Researcher: The target is a phosphoesterase from Clostridia, possibly just one domain of it: MKLCILSDSHGNEHLVETILMHEQPDMALFLGDGIRDILYTAERLGIPYFALAGNCDIMASAPHERLLILDQKRILMTHGHAYRVKDGLSRLKEYAVQQRADIVLYGHTHLAYAEWYDGCLYLCPGSADRRGSSYALLTLQDGAVRYDFHTME

The starting binder is a nanobody: QVKLEESGGGLVQAGGSLRLSCAASERTVSLYAMAWFRQAPGAEREFVAVIDWSGKETYYADSVKGRFTISRDNAKVTVYLQMNNLKREDTAVYFCAVSGHPGMVVLESEYAYWGQGTQVTVSS

Co-folded model of the target and the binder:
């Protein structure tokens, strides 16, 4: 299963569409701050998706956090603002351990980053708000988890 | 408005079995994931099991895995929870819930519609 991980597009619907058309993922996961950039685009392309509202998504009814099950993995999606991820991951890690997450996807920092901590993958895709901005691919297969960072240039 | 009606709760001895049912008032519920949650006295409501829109994918809390089975009948717009080998710690009010998404989610905050709950009491 190939997942496209996007965040912080801030109104760049065209870039989000270009990424999704290029990657043809099985599913898109959007981590907030530009939720409208994926709602219509993913539906128009027929790509299944989960989306969060970020702190800049005014009038959005989507949740700020989700815990999904894909390939029997517990995947925590958060925009990250509530855990102050710009100041480090310690608060997010404490919550993720409590939730027994296997994978934590967060946004808000605009910095592509990944680490393994206590058997859990923590990944931020960066921002998809301009050409050359980053996104991530997450591959789930037979219990294995792989990730790659990409830019659309 | 979506209405969810649970049934099948009751008093059962440890090691016994119960089957819970939850019927939905709207056919559109068949498009979404459905879940069971439970709340013991004095505790927070906790996730038990979820089934995707198609009924093909399921996921269970570790505490019930191997003992409980979630299933659905989309023709009847009904979700079921078969509970086997019941333990005293399974005593709770059991809630049926429907998300707004076809895929499986486990946080209470992701569920838009809830039933009134049905009591399950496991005696020794």
């Amino acid at each position: 299963m190939k997942l496209c991980i996007l965040s912080d597009s801030h109104g760049n619907e065209h870039l989000v569409e270009t990424i999704l058309m290029h990657e043809q993922p099985d599913m898109a996961l959007f981590l907030g701050d530009g939720i409208r950039d994926i709602l219509y685009t993913a539906e128009r392309l027929g790509i299944p998706y989960f989306a969060l509202a970020g702190n800049c998504d005014i009038m959005a009814s989507a949740p700020h956090e989700r815990l999904l099950i894909l390939d029997q993995k517990r995947i925590l999606m958060t925009h990250g603002h509530a855990y102050r991820v710009k100041d480090g991951l310690s608060r997010l890690k404490e919550y993720a351990v409590q939730q027994r997450a296997d994978i934590v996807l967060y946004g808000h920092t605009h910095l592509a980053y990944a680490e393994w901590y206590d058997g859990c993958l923590y990944l931020c895709p960066g921002s998809a708000d301009r050409r050359g901005s980053s996104y991530a691919l997450l591959t789930l297969q037979d219990g294995a988890v792989r990730y790659d960072f990409h830019t659309m240039e | 408005q979506v209405k969810l009606e649970e049934s099948g709760g009751g008093l059962v001895q440890a090691g016994g079995s119960l089957r819970l049912s939850c019927a939905a008032s709207e056919r559109t519920v068949s498009l979404y994931a459905m879940a069971w949650f439970r709340q013991a006295p004095g505790a927070e409501r906790e996730f038990v099991a979820v089934i995707d829109w198609s009924g093909k994918e399921t996921y269970y809390a570790d505490s019930v895995k191997g003992r409980f089975t979630i299933s659905r009948d989309n023709a009847k717009v009904t979700v079921y929870l078969q509970m086997n080998n019941l333990k005293r710690e399974d005593t709770a009010v059991y809630f049926c819930a429907v998300s707004g998404h076809p895929g499986m989610v486990v946080l209470e905050s992701e569920y838009a519609y809830w039933g009134q709950g049905t009591q399950v009491t496991v005696s020794s």

Where do they meet?

Modeller: Mostly along the target's strands, at F50, E65 to I69 and R74, with Q72 and R100 in loops. The binder's CDR3 makes most of the contacts, helped by T58 and Y59 in CDR2 and D62 in the framework. Numbering is sequential along each chain. All structures and binding outcomes here are computed, and none is measured.

Researcher: Take V to S at position 105 with E to D at position 110, both in CDR3. V105 rests on the target's F50, while E110 forms a salt bridge with R66 and a hydrogen bond to the L67 backbone. Could these swaps weaken the interaction?

Modeller: Yes, they likely weaken it greatly, and no reliable binding pose emerges. Serine offers an aromatic ring little nonpolar surface, and aspartate has less reach than glutamate. Either could be responsible.

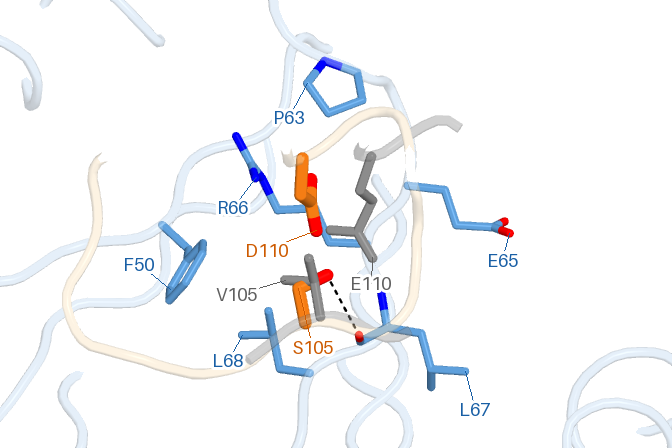
The swaps at 105 and 110 near the target's F50, R66 and L67, with old side chains gray, new ones orange and target residues blue. Only one of the repeated predictions is pictured each time, with dashes for its possible hydrogen bonds; a bond that most other predictions lack is treated as absent in the text.

Researcher: The binder's V106 hydrogen bonds backbone to backbone with the target's L67 and packs against L67 and I69. What happens with V to P at position 106?

Modeller: Predicted binding drops sharply, with no dependable pose. Proline lacks an amide hydrogen and constrains the chain, which probably disrupts that backbone pairing.

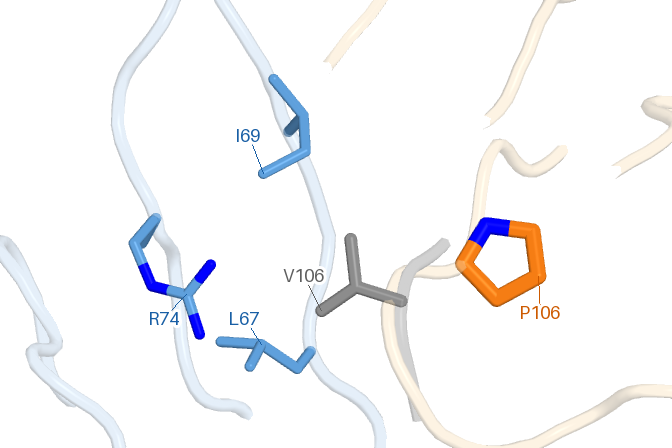
V to P at 106, overlaid on the earlier pose beside the target's L67 and I69.

Researcher: The binder's L107 lies against the target's E65, R66 and L67, and E110 pairs with R66. Does L to F at position 107, with E to W at position 110, improve complementarity?

Modeller: No, modelled binding is far worse and the placement is uncertain. Tryptophan cannot form the salt bridge, but with both residues enlarged, neither can be singled out.

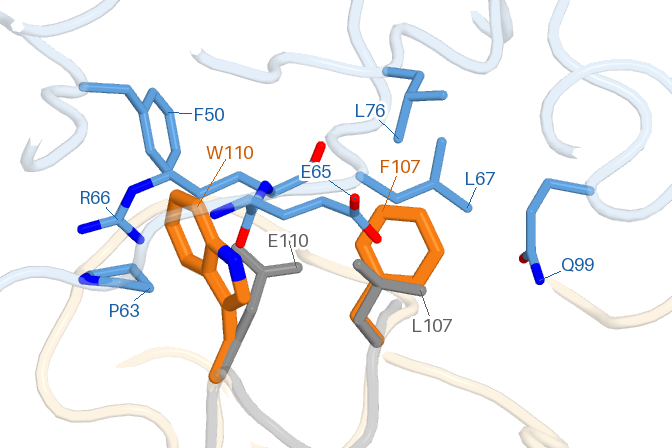
L to F at 107 and E to W at 110, overlaid on the earlier pose near the target's E65, R66 and L67.

Researcher: Could V to L at position 106, where valine contacts the target's L67 and I69, weaken the interaction?

Modeller: Unlikely; it should stay similar. Leucine keeps the backbone bond and the same packing partners, so either aliphatic side chain seems to fit. The starting design remains the baseline.

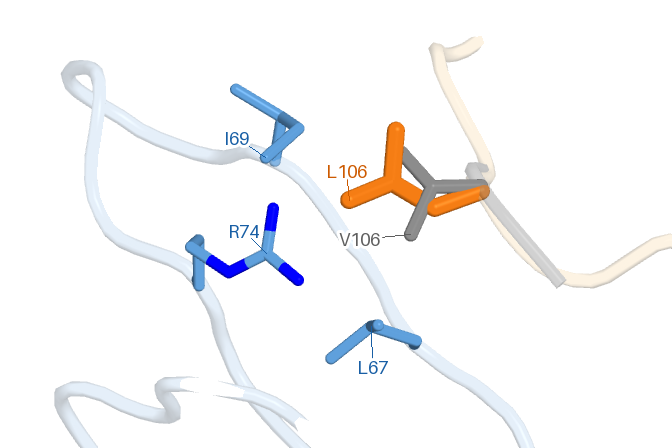
V to L at 106 beside the target's L67 and I69.

Researcher: In CDR2, Y59 packs against the target's I69 and R74 and hydrogen bonds to R74. What happens with Y to D at position 59?

Modeller: Binding likely falls steeply, and the pose is unresolved. A negative charge might suit arginine, but aspartate is probably too short to replace the ring's contacts.

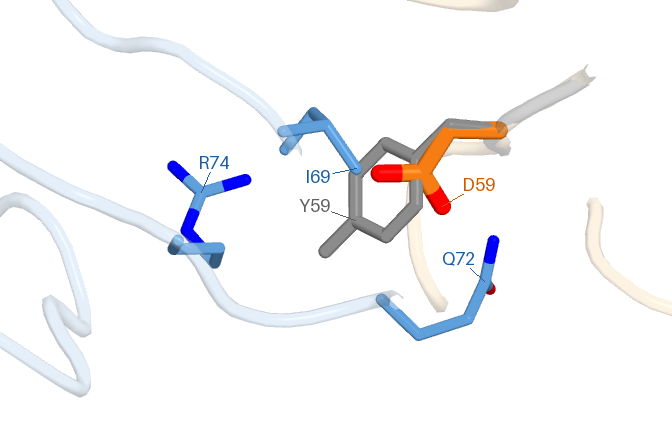
Y to D at 59, overlaid on the earlier pose near the target's I69 and R74.

Researcher: The binder's M104 packs on the target's I69 and pairs with its backbone, while L107 covers E65 to L67. Does M to Y at position 104, with L to F at position 107, improve the fit?

Modeller: No, predicted binding worsens greatly, leaving no trustworthy pose. A rigid ring may not settle against I69 as flexible methionine does, though this variant cannot separate the swaps.

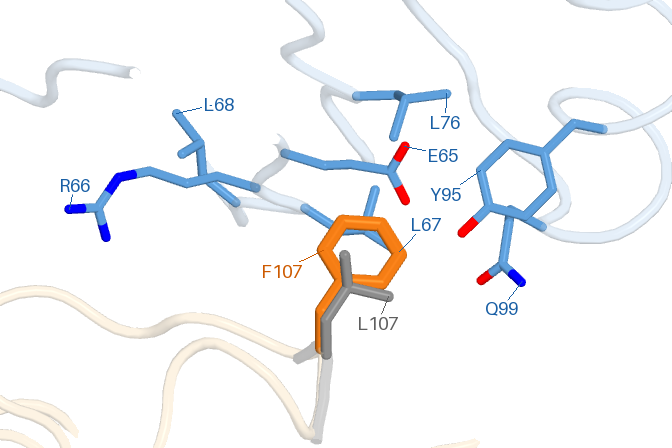
L to F at 107, overlaid on the earlier pose near the target's E65, R66 and L67.

Researcher: In CDR3, H101 touches the target's F50 and hydrogen bonds to the Y49 backbone, and M104 sits on I69. Could H to W at position 101, with M to V at position 104, weaken the interaction?

Modeller: Yes, a large loss is expected, and the binder has no clear placement. Tryptophan may be too bulky, or branched valine too short.

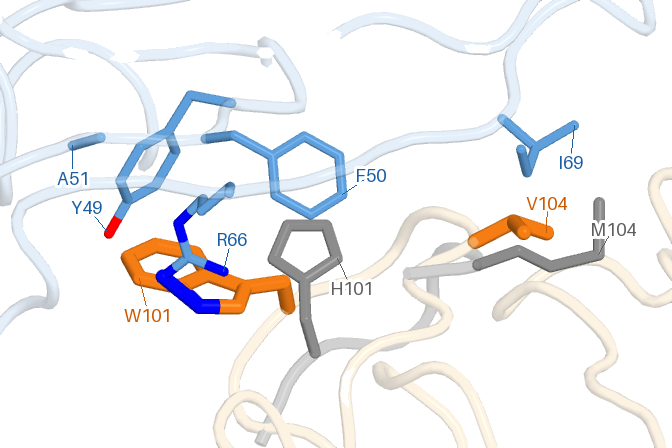
H to W at 101 and M to V at 104 near the target's Y49, F50 and I69.

Researcher: G103 in CDR3 only grazes the target's F50. What happens with G to Y at position 103?

Modeller: Binding likely goes up, and this becomes the baseline. Tyrosine packs against the target's M27, P48 and F50, although the binder's H101 loses its bond to Y49. Covering a nonpolar patch that glycine left open probably outweighs that loss.

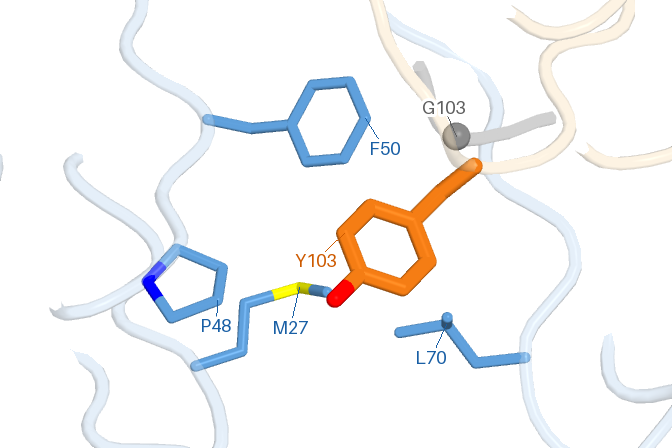
G to Y at 103 beside the target's M27, P48 and F50.

Researcher: The binder's H101 still rests on the target's F50. Does H to Y at position 101 improve complementarity?

Modeller: No, predicted binding worsens. Tyrosine keeps the F50 contact and hydrogen bonds to R66, but the binder's E110 loses its bond to the L67 backbone. The larger ring may disturb its surroundings.

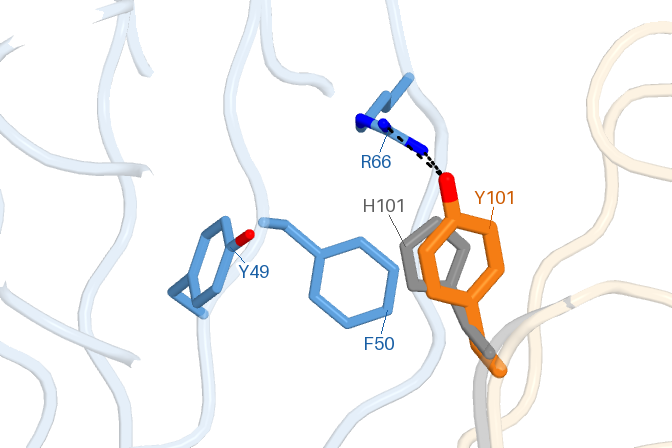
H to Y at 101 near the target's F50 and R66.

Researcher: Could M to R at position 104, where methionine lies along the target's I69, weaken the interaction?

Modeller: Yes, likely by a wide margin, with no credible pose. Arginine is long and flexible too, but its charge is probably unwelcome against isoleucine.

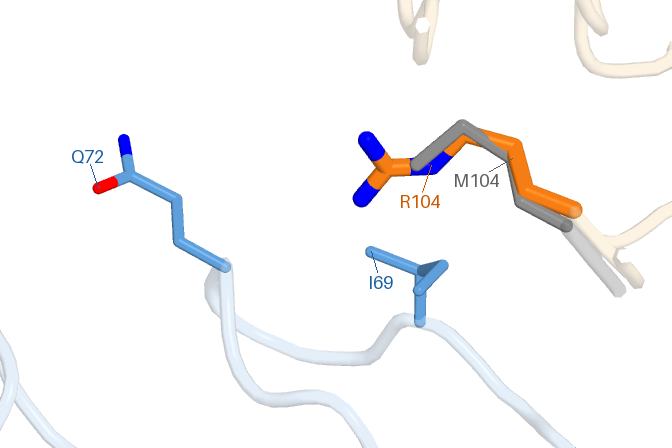
M to R at 104 near the target's I69 and Q72.

Researcher: The binder's Y59 contacts the target's I69 and R74, and Y103 covers M27, P48 and F50. What happens with Y to L at position 59 and Y to H at position 103?

Modeller: Expected binding falls a long way, and no pose is convincing. Leucine has no polar group for R74, and histidine offers the nonpolar patch a smaller, more polar ring. Either might explain it.

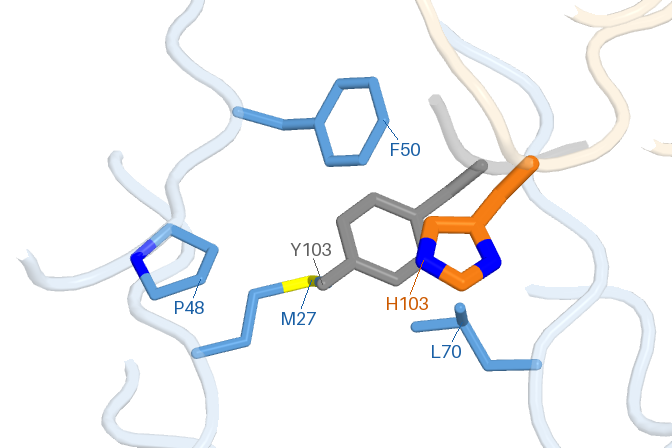
Y to H at 103 near the target's M27, P48 and F50.

Researcher: With Y103 on that patch and L107 against the target's E65 to L67, does Y to F at position 103, plus L to I at position 107, improve the fit?

Modeller: No, modelled binding is much worse and the pose is doubtful. The swaps look mild, removing a hydroxyl and moving a branch, and the known contacts don't explain so large a loss.

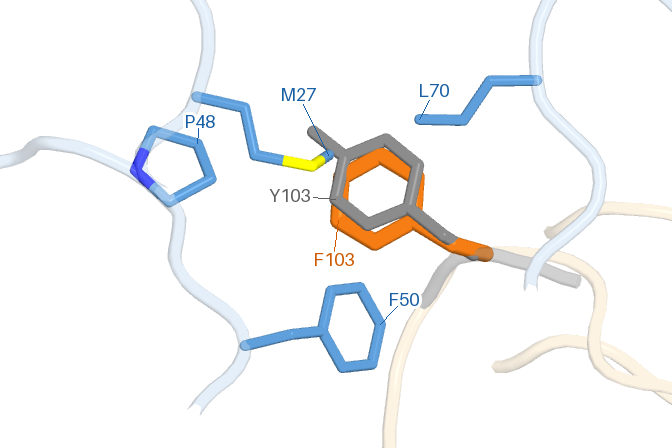
Y to F at 103 near the target's M27, P48 and F50.

Researcher: Could Y to E at position 59, replacing the ring against the target's I69 and R74, weaken the interaction?

Modeller: Unlikely; it should stay similar, so the baseline stands. Glutamate packs on I69 and forms a salt bridge with R74, perhaps reaching where aspartate cannot. That may be offset elsewhere, as the binder's T58 loses its bond to Q72 and Y103 loses contact with P48.

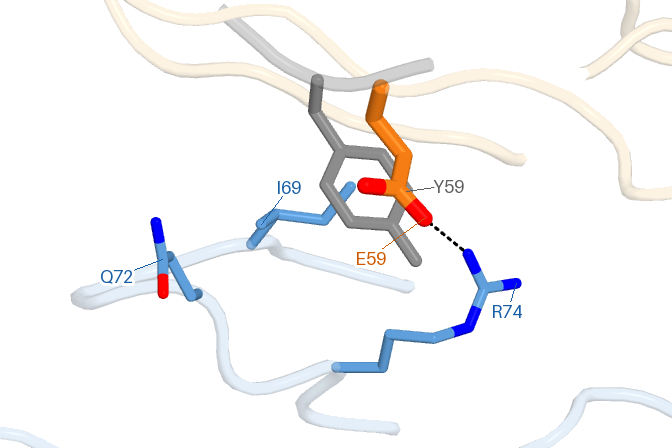
Y to E at 59 near the target's I69, Q72 and R74.

Researcher: What happens with V to H at position 106, where valine meets the target's L67 and I69?

Modeller: Binding likely drops heavily, without a settled pose. Histidine could still make the backbone bond, so its polar ring is probably a poor match for those aliphatic neighbours.

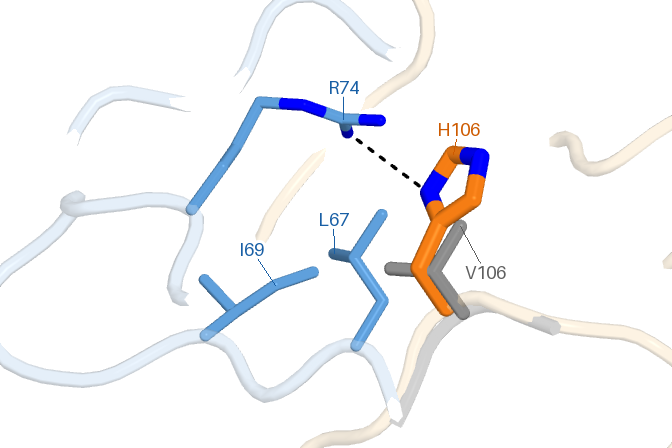
V to H at 106 beside the target's L67 and I69.

Researcher: The binder's G100, in CDR3, has no lasting target contact, and V106 sits on the target's L67 and I69. Does G to L at position 100, with V to L at position 106, improve complementarity?

Modeller: Yes, predicted binding improves, and both swaps enter the baseline. L100 makes no lasting contact either, L106 keeps valine's partners, and E110 loses its bond to the target's L67 backbone, so contacts don't explain the gain. Since the swap at 106 was neutral on the starting design, L100 may help by restraining the loop, but it isn't tested alone.

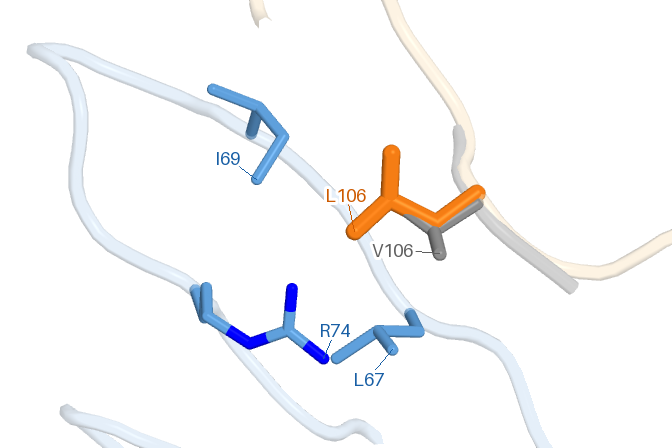
V to L at 106 near the target's L67, I69 and R74.

Researcher: The binder's L106 now holds the backbone bond to the target's L67 and the packing on L67 and I69. Could L to P at position 106 weaken the interaction?

Modeller: Yes, it likely does. Proline keeps the packing but loses the backbone bond, the probable cause. The binder's V105 trades F50 for L68, L107 leaves E65, and H101 loses a hydrogen bond it makes to R66 in this baseline.

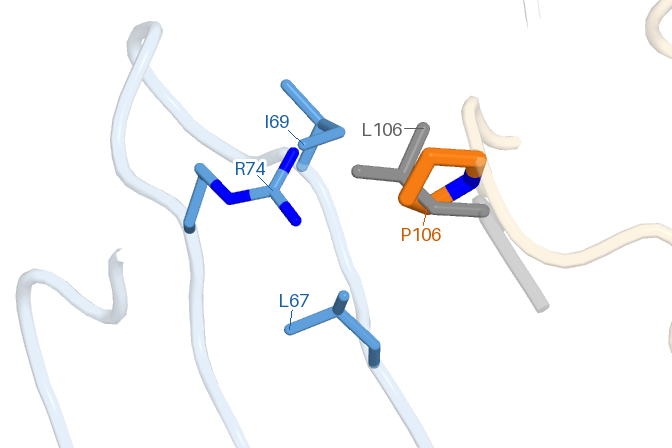
L to P at 106 beside the target's L67 and I69.

Researcher: L31 in CDR1 has no steady partner, while L106 contacts the target's L67 and I69. What happens with L to R at position 31 and L to V at position 106?

Modeller: Binding likely stays put, and neither swap is kept. R31 also finds no steady partner, and valine preserves leucine's contacts, again suggesting that either serves at 106.

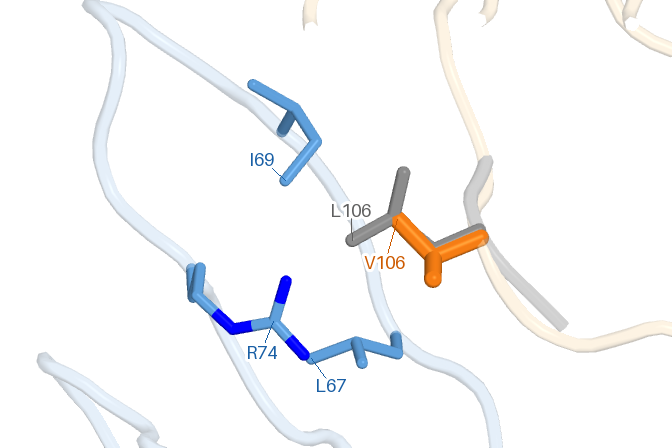
L to V at 106 beside the target's L67 and I69.

Researcher: The binder's L107 packs against the target's E65, R66 and L67. Does L to F at position 107, on its own, improve complementarity?

Modeller: Yes, modelled binding improves, making this the baseline. Phenylalanine keeps those contacts and also reaches the target's L76 and Q99, probably filling space that leucine leaves empty. The earlier losses with F107 may therefore reflect the accompanying swaps, although the baseline differs too.

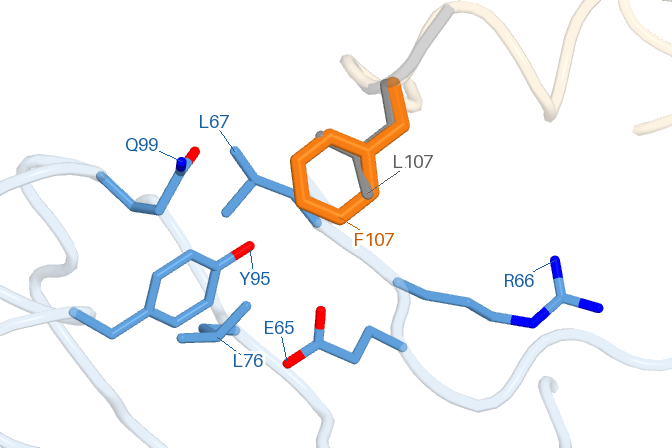
L to F at 107 among the target's E65, R66, L67, L76 and Q99.

Researcher: Which design comes out best overall?

Modeller: This last one, carrying L100, Y103, L106 and F107. It is predicted to bind far better than the start, with a confidently modelled interface: QVKLEESGGGLVQAGGSLRLSCAASERTVSLYAMAWFRQAPGAEREFVAVIDWSGKETYYADSVKGRFTISRDNAKVTVYLQMNNLKREDTAVYFCAVSLHPYMVLFESEYAYWGQGTQVTVSS

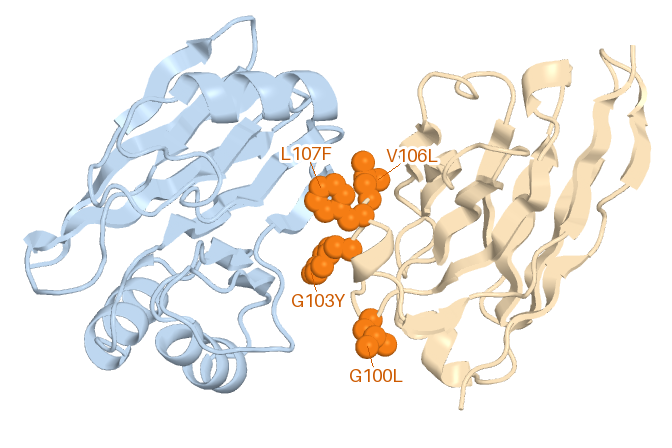
The final complex, with the target pale blue, the binder pale orange and side chains that differ from the start as orange spheres.

Researcher: So what does this target want from a binder?

Modeller: The predictions favor a CDR3 whose backbone, at 104 and 106, pairs with the target's I69 and L67. They favor methionine at 104, valine or leucine at 106, and rings where there is room: tyrosine at 103 over the target's M27, P48 and F50, and phenylalanine at 107 reaching L76 and Q99. Leucine at the binder's position 100 may help indirectly.

Around that core, the best design keeps H101 and V105 on the target's F50, T58 bonded to Q72, and salt bridges from E110 to R66 and from D62 to the target's R100. Position 59 takes tyrosine or glutamate, each able to reach both I69 and R74.

The predictions argue against proline or histidine at 106, arginine at 104, aspartate at 59 and tyrosine at 101. Swaps that fare badly only in pairs remain unresolved individually.